The target is an antitoxin Xre/MbcA/ParS toxin-binding domain-containing protein from Gammaproteobacteria.

Target sequence: MDESAWDNFAKLCEAKFAECTFKDELLPLCGNDQKLAAVVYYQNQQSALKWMNKSVPALSNQTPLKSVSTQSTKLKAVLVSMP

Starting antibody Fv, with the heavy chain (HC) and light chain (LC) each numbered sequentially: VH: EVQLVESGGGLVQPGGSLRLSCAASGFTFNDYELDWVRQAPGKGLEWVADVILETDLKIYNQRFKGRFTLSVDRSKNTLYLQMNSLRAEDTAVYYCARTENERDAMDYWGQGTLVTVSS VL: DIQMTQSPSSLSASVGDRVTITCKASQDIRRKLAWYQQKPGKAPKLLIYSASSLETGVPSRFSGSGSGTDFTLTISSLQPEDFATYYCQQSGSLRSTFGQGTKVEIK

Modelled complex:
Amino acid sequence: MDESAWDNFAKLCEAKFAECTFKDELLPLCGNDQKLAAVVYYQNQQSALKWMNKSVPALSNQTPLKSVSTQSTKLKAVLVSMP
Amino acid sequence: EVQLVESGGGLVQPGGSLRLSCAASGFTFNDYELDWVRQAPGKGLEWVADVILETDLKIYNQRFKGRFTLSVDRSKNTLYLQMNSLRAEDTAVYYCARTENERDAMDYWGQGTLVTVSS
Amino acid sequence: DIQMTQSPSSLSASVGDRVTITCKASQDIRRKLAWYQQKPGKAPKLLIYSASSLETGVPSRFSGSGSGTDFTLTISSLQPEDFATYYCQQSGSLRSTFGQGTKVEIK
């Protein structure tokens, strides 16, 4: 996915992310990447912290937490393909 | 076969401490979550704590105000619940349960261990 | 924390009756809901996960429905072995919670 498509999608998620009451816990799990945290919250809502810690088959059975540094492009692709 | 065997329950005075064990077998330990769930006599189920074993994320029911802590011995595939400053209302059967990541549901339960807190 | 409210607290029904139990979440949990059956002196047993998916080995007379905040467990034709207490559990947030339970008694 190109970065401008990612940036546009992340922008759409920012309004919902403003409602998040646990940003202080989520941001560090996302490498302090504001855009990534906003997308993770938008797609997972109240389960976002737990989702970051559970292995995902589409991430080669890695956790999203580990994927932030090891396969960030794949993580972004998984997040934008979530319904 | 999947087994979860709780132990360490017993009679303890208020203010005392107790450590419960959950010995797990029959599955790849780090692929799951393990939960503690308790049930006071004649009452419903109450979730106590959870560990996501792959990342060691420990999550606690805030009602216990830090009196309960989890630890894990991966060489023995065993989860512990350390209970401190015990009160009469902590009297319950304590179950260990396994949660599968994708289902988010407790698919196997032990038979429980009874903790009785009385003076 | 997300509160789970079950209705009714108890019910009596005859063998063959259709039984419906509801569970209401205080916040949207999408489909992150499970149903358990517990008989006296026994550990709970998983019946339904993800709101409507039947656990392996559970009879097809059990079904689950709902999403968001309102969920239902249905027993289409109550059998003598079905009298038990039923619990819902949400996993839609970091900290899980159970409903208070519904005791099903056979007349």

The structures here are predicted, and every binding outcome is computed from their interfaces rather than measured.

## Step 1: HC T55

What does HC T55→V do to the starting design, our first reference?

Predicted affinity falls sharply, so the mutation is dropped. HC T55 rests against target N53 and hydrogen bonds to it, whereas the valine variant cannot be placed reliably on the target. Valine has threonine's shape with a methyl in place of the hydroxyl, which suggests that the hydrogen bond matters.

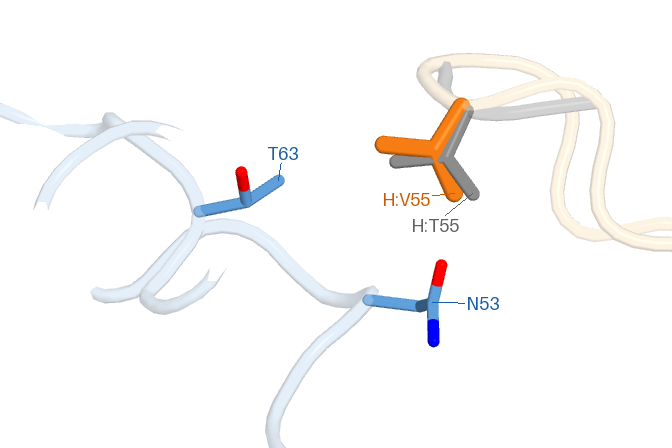
HC T55→V laid onto the reference pose, with the old side chain in gray, the new one in orange and target N53 and T63 in blue. Each close-up shows one of several predicted models, with close polar atoms joined by dashes; some don't hold up in repeat predictions, and the text doesn't count them.

## Step 2: HC N101

How does the design respond to HC N101→Y?

Predicted binding is reduced, and the reference stands. The asparagine in CDR-H3 lies against target K54, but with tyrosine the modelled complex becomes uncertain. The larger ring may be hard to accommodate in this version of the binder.

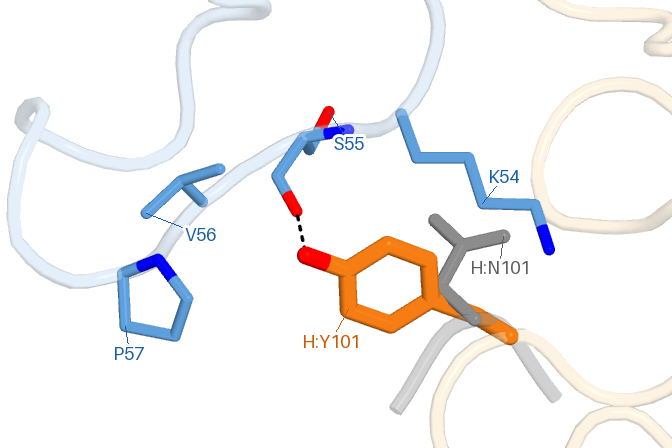
HC N101→Y beside target K54, S55, V56 and P57.

## Step 3: HC E54

What follows from shortening an acidic side chain with HC E54→D?

Predicted binding is essentially unchanged, and the mutation is not kept. The glutamate only grazes target S55 and T63, and the aspartate grazes T63 alone. Neither carboxylate finds a firm partner, which probably makes them interchangeable.

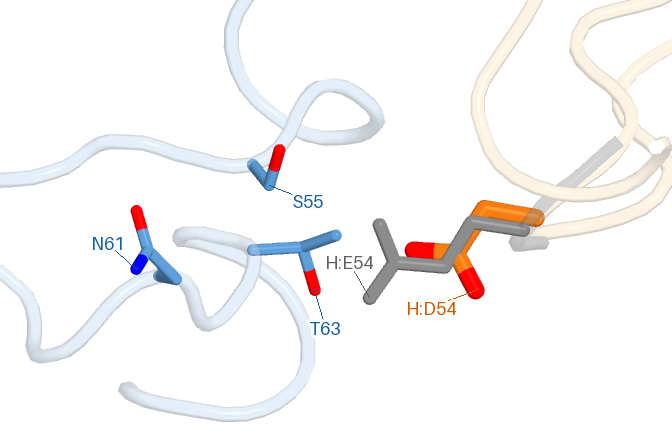
HC E54→D near target S55, N61 and T63.

## Step 4: HC E54

And what if the mutation is HC E54→S?

This is predicted to strengthen binding, and the variant becomes the reference. Where glutamate merely brushed the surface, serine hydrogen bonds to the backbone of target N53. Since aspartate made no difference, the benefit plausibly comes from removing the charge, fitting a small hydroxyl near the target backbone, or both.

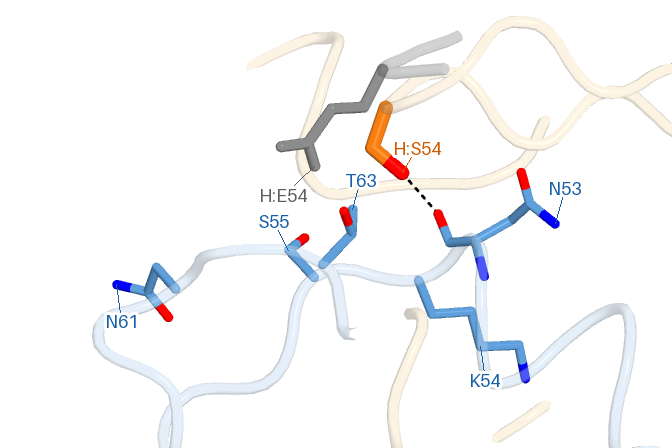
HC E54→S with target N53, K54, S55, N61 and T63.

## Step 5: HC E33, HC T55 and LC L94

What is the combined effect of HC E33→P, HC T55→D and LC L94→V?

The predicted effect is strongly negative, and all are discarded. In the reference, HC E33 forms salt bridges with target K50 and K54, and HC T55 hydrogen bonds to target N53. LC L94 leans on target L49 and K50 while its backbone bonds to that of target Q46. The variant has no dependable bound structure. Losing the acid that faces the lysines is a likely cost, but the mutations cannot be judged separately.

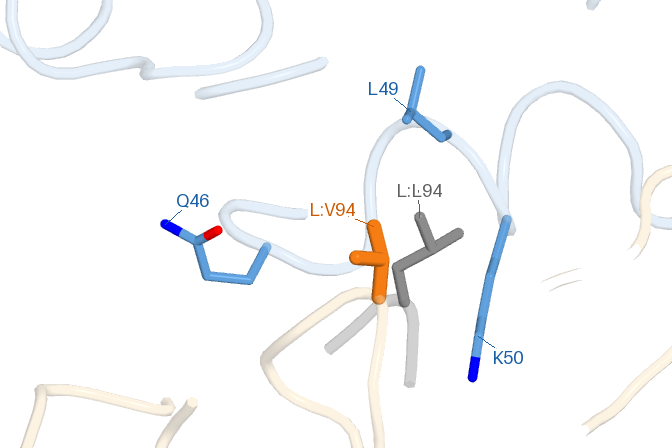
LC L94→V next to target Q46, L49 and K50.

## Step 6: HC I52

How does a bigger hydrophobic residue, HC I52→W, fare?

It is predicted to weaken binding greatly, so isoleucine stays. HC I52 nestles among target K50, N53 and K54, and with tryptophan no convincing complex emerges. The space between these residues probably suits a compact aliphatic group and is too tight for an indole.

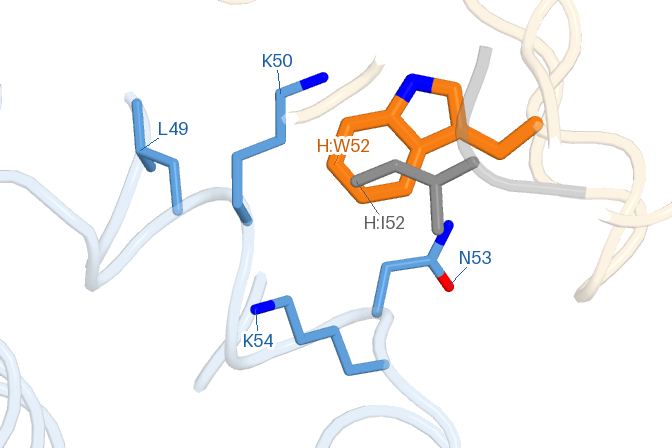
HC I52→W among target L49, K50, N53 and K54.

## Step 7: HC L57

What happens when HC L57→N puts a polar group in CDR-H2?

Predicted affinity falls, and leucine is retained. Both side chains sit against target N53, but the new amide gains no hydrogen bond there. It may pay the cost of shedding water while offering less nonpolar surface in return.

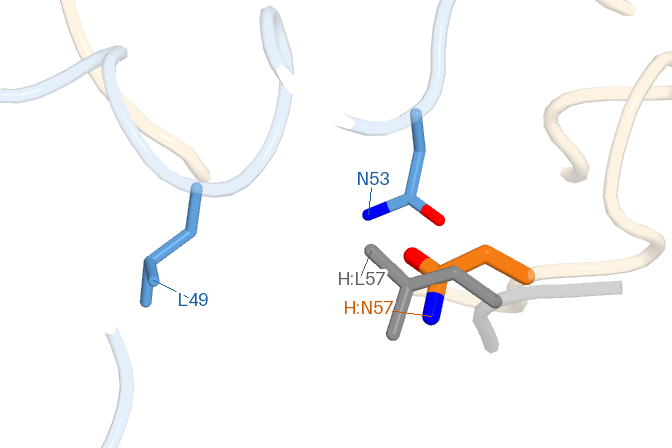
HC L57→N alongside target L49 and N53.

## Step 8: HC L57, HC E102 and LC S93

Where do HC L57→I, HC E102→M and LC S93→D together lead?

Predicted binding is much reduced, and the reference is kept. Beforehand, HC L57 contacts target N53, HC E102 contacts target P57, and LC S93 skims target Q46, S47 and K50. Afterwards the binder's position is too uncertain to read contacts from, and this step alone cannot assign the loss to any one mutation.

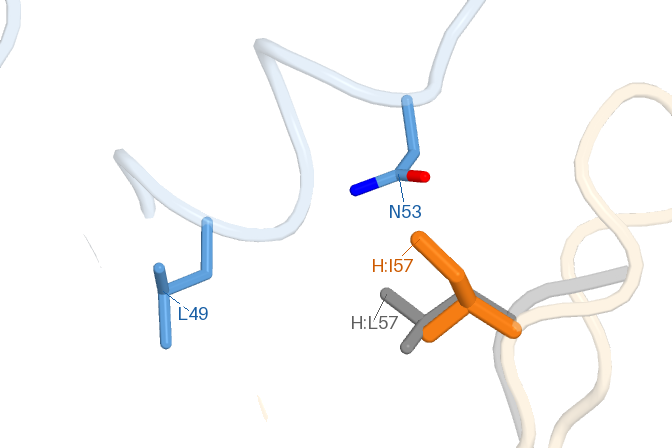
HC L57→I laid onto the reference pose, near target L49 and N53.

## Step 9: HC N101

What does HC N101→Y do in the current reference, which carries HC S54?

Predicted affinity rises, and the tyrosine is carried forward. The asparagine lay against target K54 and hydrogen bonded to target S55. The tyrosine covers both residues and makes a backbone hydrogen bond with K54. Meanwhile, HC S54 loses its bond to the target N53 backbone, and HC E102 leaves target P57.

The same mutation was unfavorable in step 2, and the backgrounds differ only at HC 54. Both positions lie near target S55, so the smaller serine may let the loops settle in a way that admits the ring.

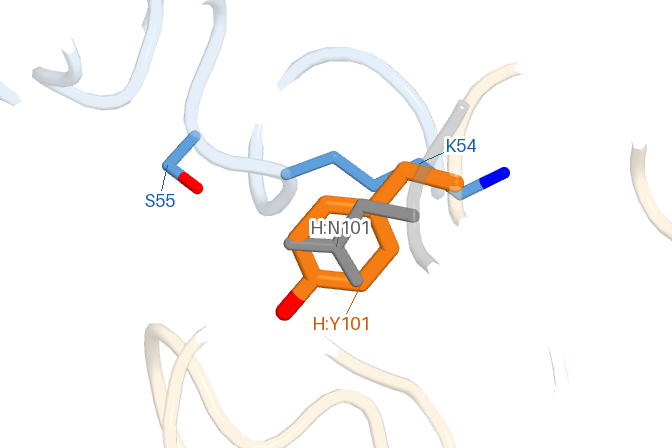
HC N101→Y against target K54 and S55.

## Step 10: LC S93

What does LC S93→D do by itself?

It is predicted to impair binding severely and is rejected. The serine has only glancing contact with target Q46 and K50, yet the aspartate variant finds no trustworthy placement. Such light contacts do not explain the loss, though evidently a nearby lysine is no guarantee that an acid will fit.

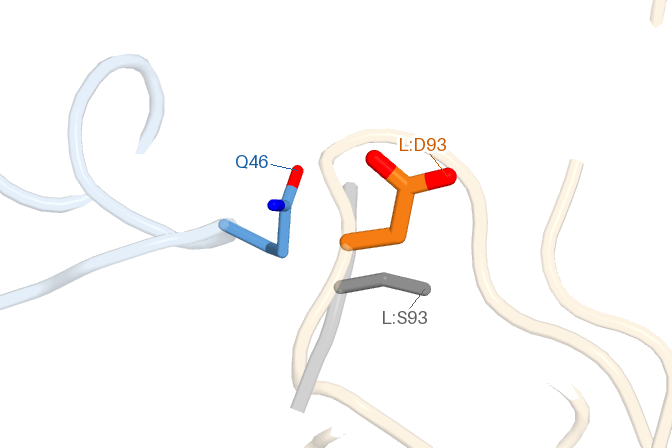
LC S93→D beside target Q46.

## Step 11: HC D31, L57 and K58

How does the set HC D31→G, HC L57→F and HC K58→M compare with the reference?

Predicted binding is improved, and the whole set enters the reference. The phenylalanine keeps leucine's contact with target N53 and also reaches target L49, a natural partner for a nonpolar ring. HC 31 stays at the fringe near target S55, and HC 58 has no lasting target contact before or after. Elsewhere, HC N30 gains a hydrogen bond to target S55, while HC Y101 loses its backbone bond with target K54. The ring's wider reach is an appealing explanation, but its contribution is not isolated.

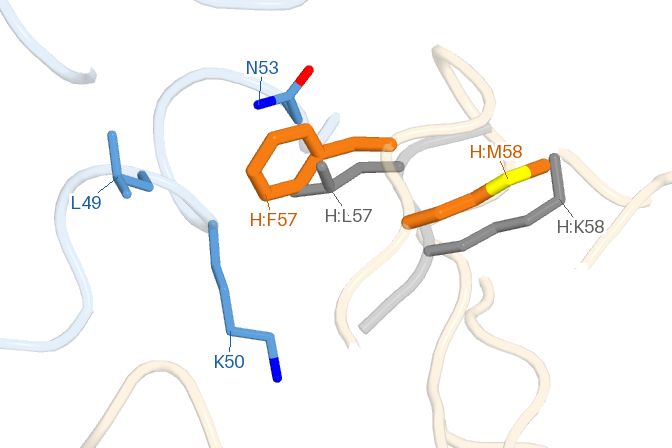
HC L57→F and HC K58→M with target L49, K50 and N53.

## Step 12: HC N30, S54 and Y101

What comes of combining HC N30→D, HC S54→V and HC Y101→N?

The predicted effect is negative, so none is adopted. HC N30 had hydrogen bonded to target S55, and HC S54 to that residue's backbone, but their replacements only brush the target. HC N101 holds target K54 through packing and a backbone bond, without covering S55 as tyrosine did.

New contacts do appear: HC T55 bonds to the target N53 backbone, HC E102 meets target P57, and LC R30 bonds to the target Y42 backbone. They seem not to make up for the looser hold around S55.

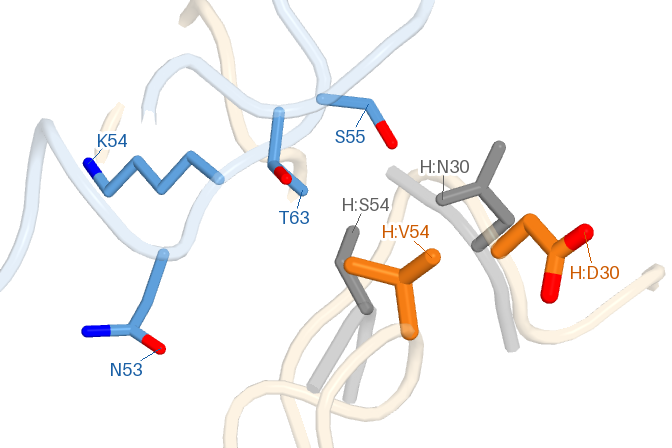
HC S54→V and HC N30→D near target N53, K54, S55 and T63.

## Step 13: HC Y101

What is the result of trading the ring for an aliphatic group with HC Y101→L?

Predicted affinity falls steeply, and tyrosine remains. Leucine still lies against target K54 and adds a backbone bond with it, but no longer covers target S55. HC N30 also loses its bond to S55, although HC S54 regains one to the target N53 backbone. As in step 12, reduced contact with S55 accompanies the decline, which suggests that the ring's breadth matters more than hydrophobicity alone.

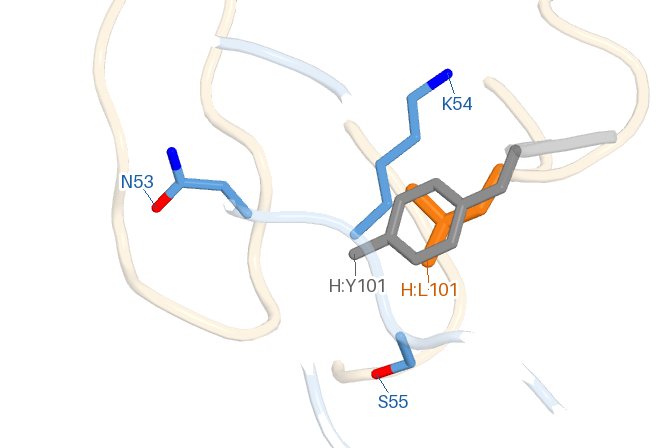
HC Y101→L beside target N53, K54 and S55.

## Step 14: HC F57

How does HC F57→I affect the design?

The mutation is predicted to weaken binding markedly and is set aside. Phenylalanine spans target L49 and N53, while the isoleucine variant has no well-defined binding mode. Leucine supported a complex in earlier designs, so isoleucine's branching close to the backbone may be a problem in addition to its shorter reach.

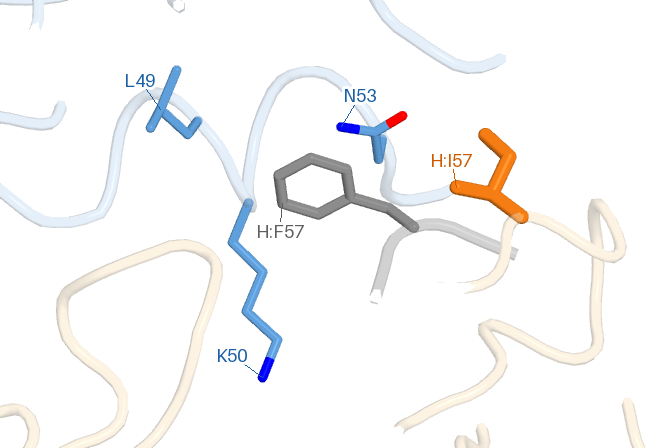
HC F57→I next to target L49, K50 and N53.

## Step 15: LC R30

What about LC R30→P in CDR-L1?

Predicted binding stays about level, and the reference keeps its arginine. That side chain only skirts target Q43 and N44, and proline makes no persistent contact. HC T55 picks up contact with target T63, with no net benefit. LC 30 appears to be peripheral.

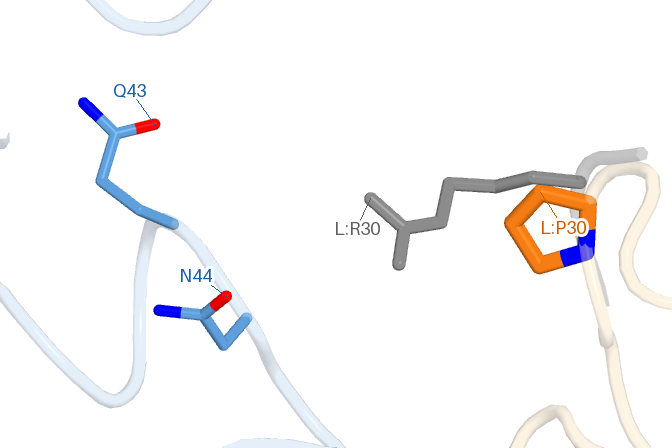
LC R30→P near target Q43 and N44.

## Step 16: LC S93

What does adding a methyl group through LC S93→T do?

The predicted effect is roughly neutral, so serine stays. Threonine settles against target Q46, where serine only lightly met target Q46, S47 and K50. Read with step 10, this suggests that the site accepts a small neutral hydroxyl residue and that aspartate's charge or shape is the difficulty.

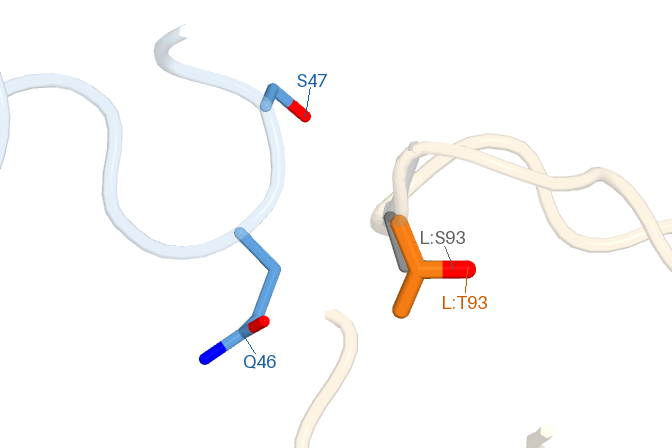
LC S93→T with target Q46 and S47.

## Step 17: HC D50

How does the design respond when HC D50→Y replaces an acid with an aromatic residue?

Predicted affinity hardly moves, and the mutation is not taken up. The salt bridge from HC D50 to target K50 gives way to tyrosine packing against that lysine, and HC D104 forms a new bridge to it. Lost along the way are the HC E33 bridge to target K54, the HC N30 bond to target S55 and the HC I59 contact with target K50. The ring and the substitute acid may together offset these losses.

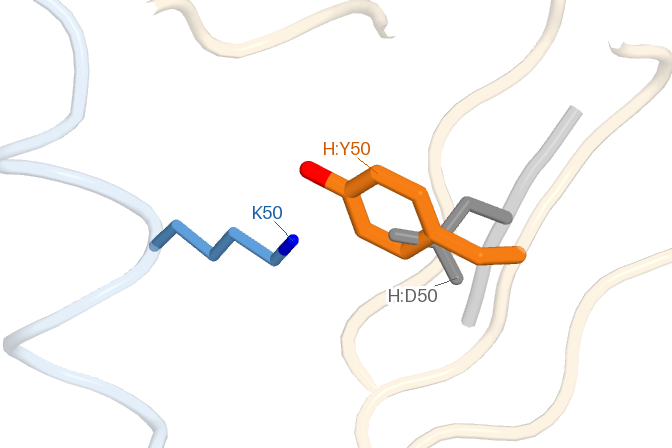
HC D50→Y against target K50.

## Step 18: HC E33, HC T55 and LC G92

What do HC E33→I, HC T55→Y and LC G92→S do together?

They are predicted to impair binding heavily, and the reference is unaltered. Originally HC E33 pairs with target K50 and K54, HC T55 bonds to target N53, and LC G92 makes a backbone bond with target S47. No credible arrangement is found for the variant. Lost charge pairing, crowding by tyrosine and reduced backbone freedom in CDR-L3 are all possible causes.

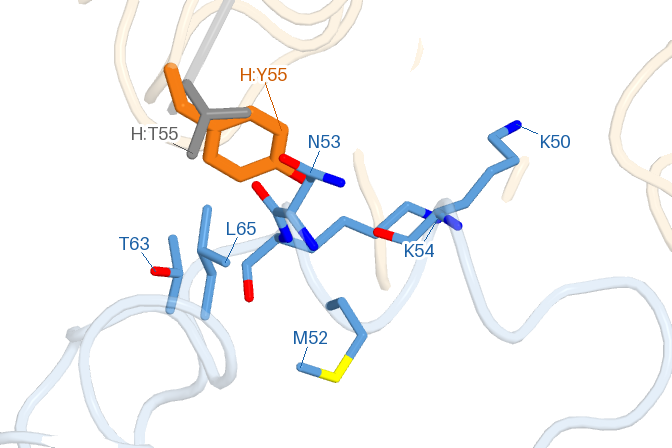
HC T55→Y laid onto the reference pose, among target residues including M52, N53, T63 and L65.

## The resulting design

The best design overall is the reference set in step 11. It carries HC D31→G, E54→S, L57→F, K58→M and N101→Y with the original LC. Its interface is modelled with confidence, and its predicted binding is greatly improved over the start.

Final sequence: VH: EVQLVESGGGLVQPGGSLRLSCAASGFTFNGYELDWVRQAPGKGLEWVADVILSTDFMIYNQRFKGRFTLSVDRSKNTLYLQMNSLRAEDTAVYYCARTEYERDAMDYWGQGTLVTVSS VL: DIQMTQSPSSLSASVGDRVTITCKASQDIRRKLAWYQQKPGKAPKLLIYSASSLETGVPSRFSGSGSGTDFTLTISSLQPEDFATYYCQQSGSLRSTFGQGTKVEIK

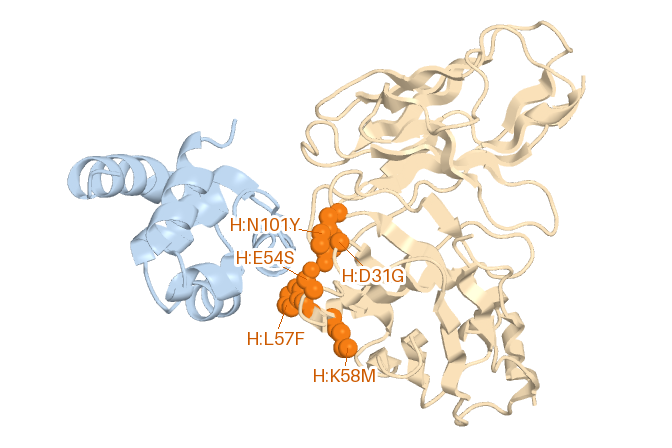
The whole final complex, with the target in pale blue, the binder in pale orange and side chains that differ from the start as orange spheres.

## What this target wants

The predictions favor a binder that surrounds target L49, K50, N53, K54 and S55, mainly with its HC. Acids at HC 33, 50 and 104 meet the lysines, although tyrosine is tolerated at HC 50 and HC E33 was changed only in combinations. Compact isoleucines at HC 52 and 59 supply the packing beside them.

Around target N53 and L49, the preferred residues are a hydrogen-bonding threonine at HC 55 and a phenylalanine at HC 57. Around target S55, they are a small neutral serine at HC 54 and, with that serine present, a tyrosine at HC 101, while HC N30 adds a hydrogen bond. LC G92 and L94 hold the edge of the site through backbone bonds and leucine packing, with serine or threonine acceptable between them.

The predictions argue against tryptophan's bulk at HC 52, loss of the hydroxyl at HC 55, asparagine or isoleucine at HC 57, leucine at HC 101 and aspartate at LC 93. They also favor judging each mutation in its current background, since a change in one loop can reverse the predicted effect of a change in another.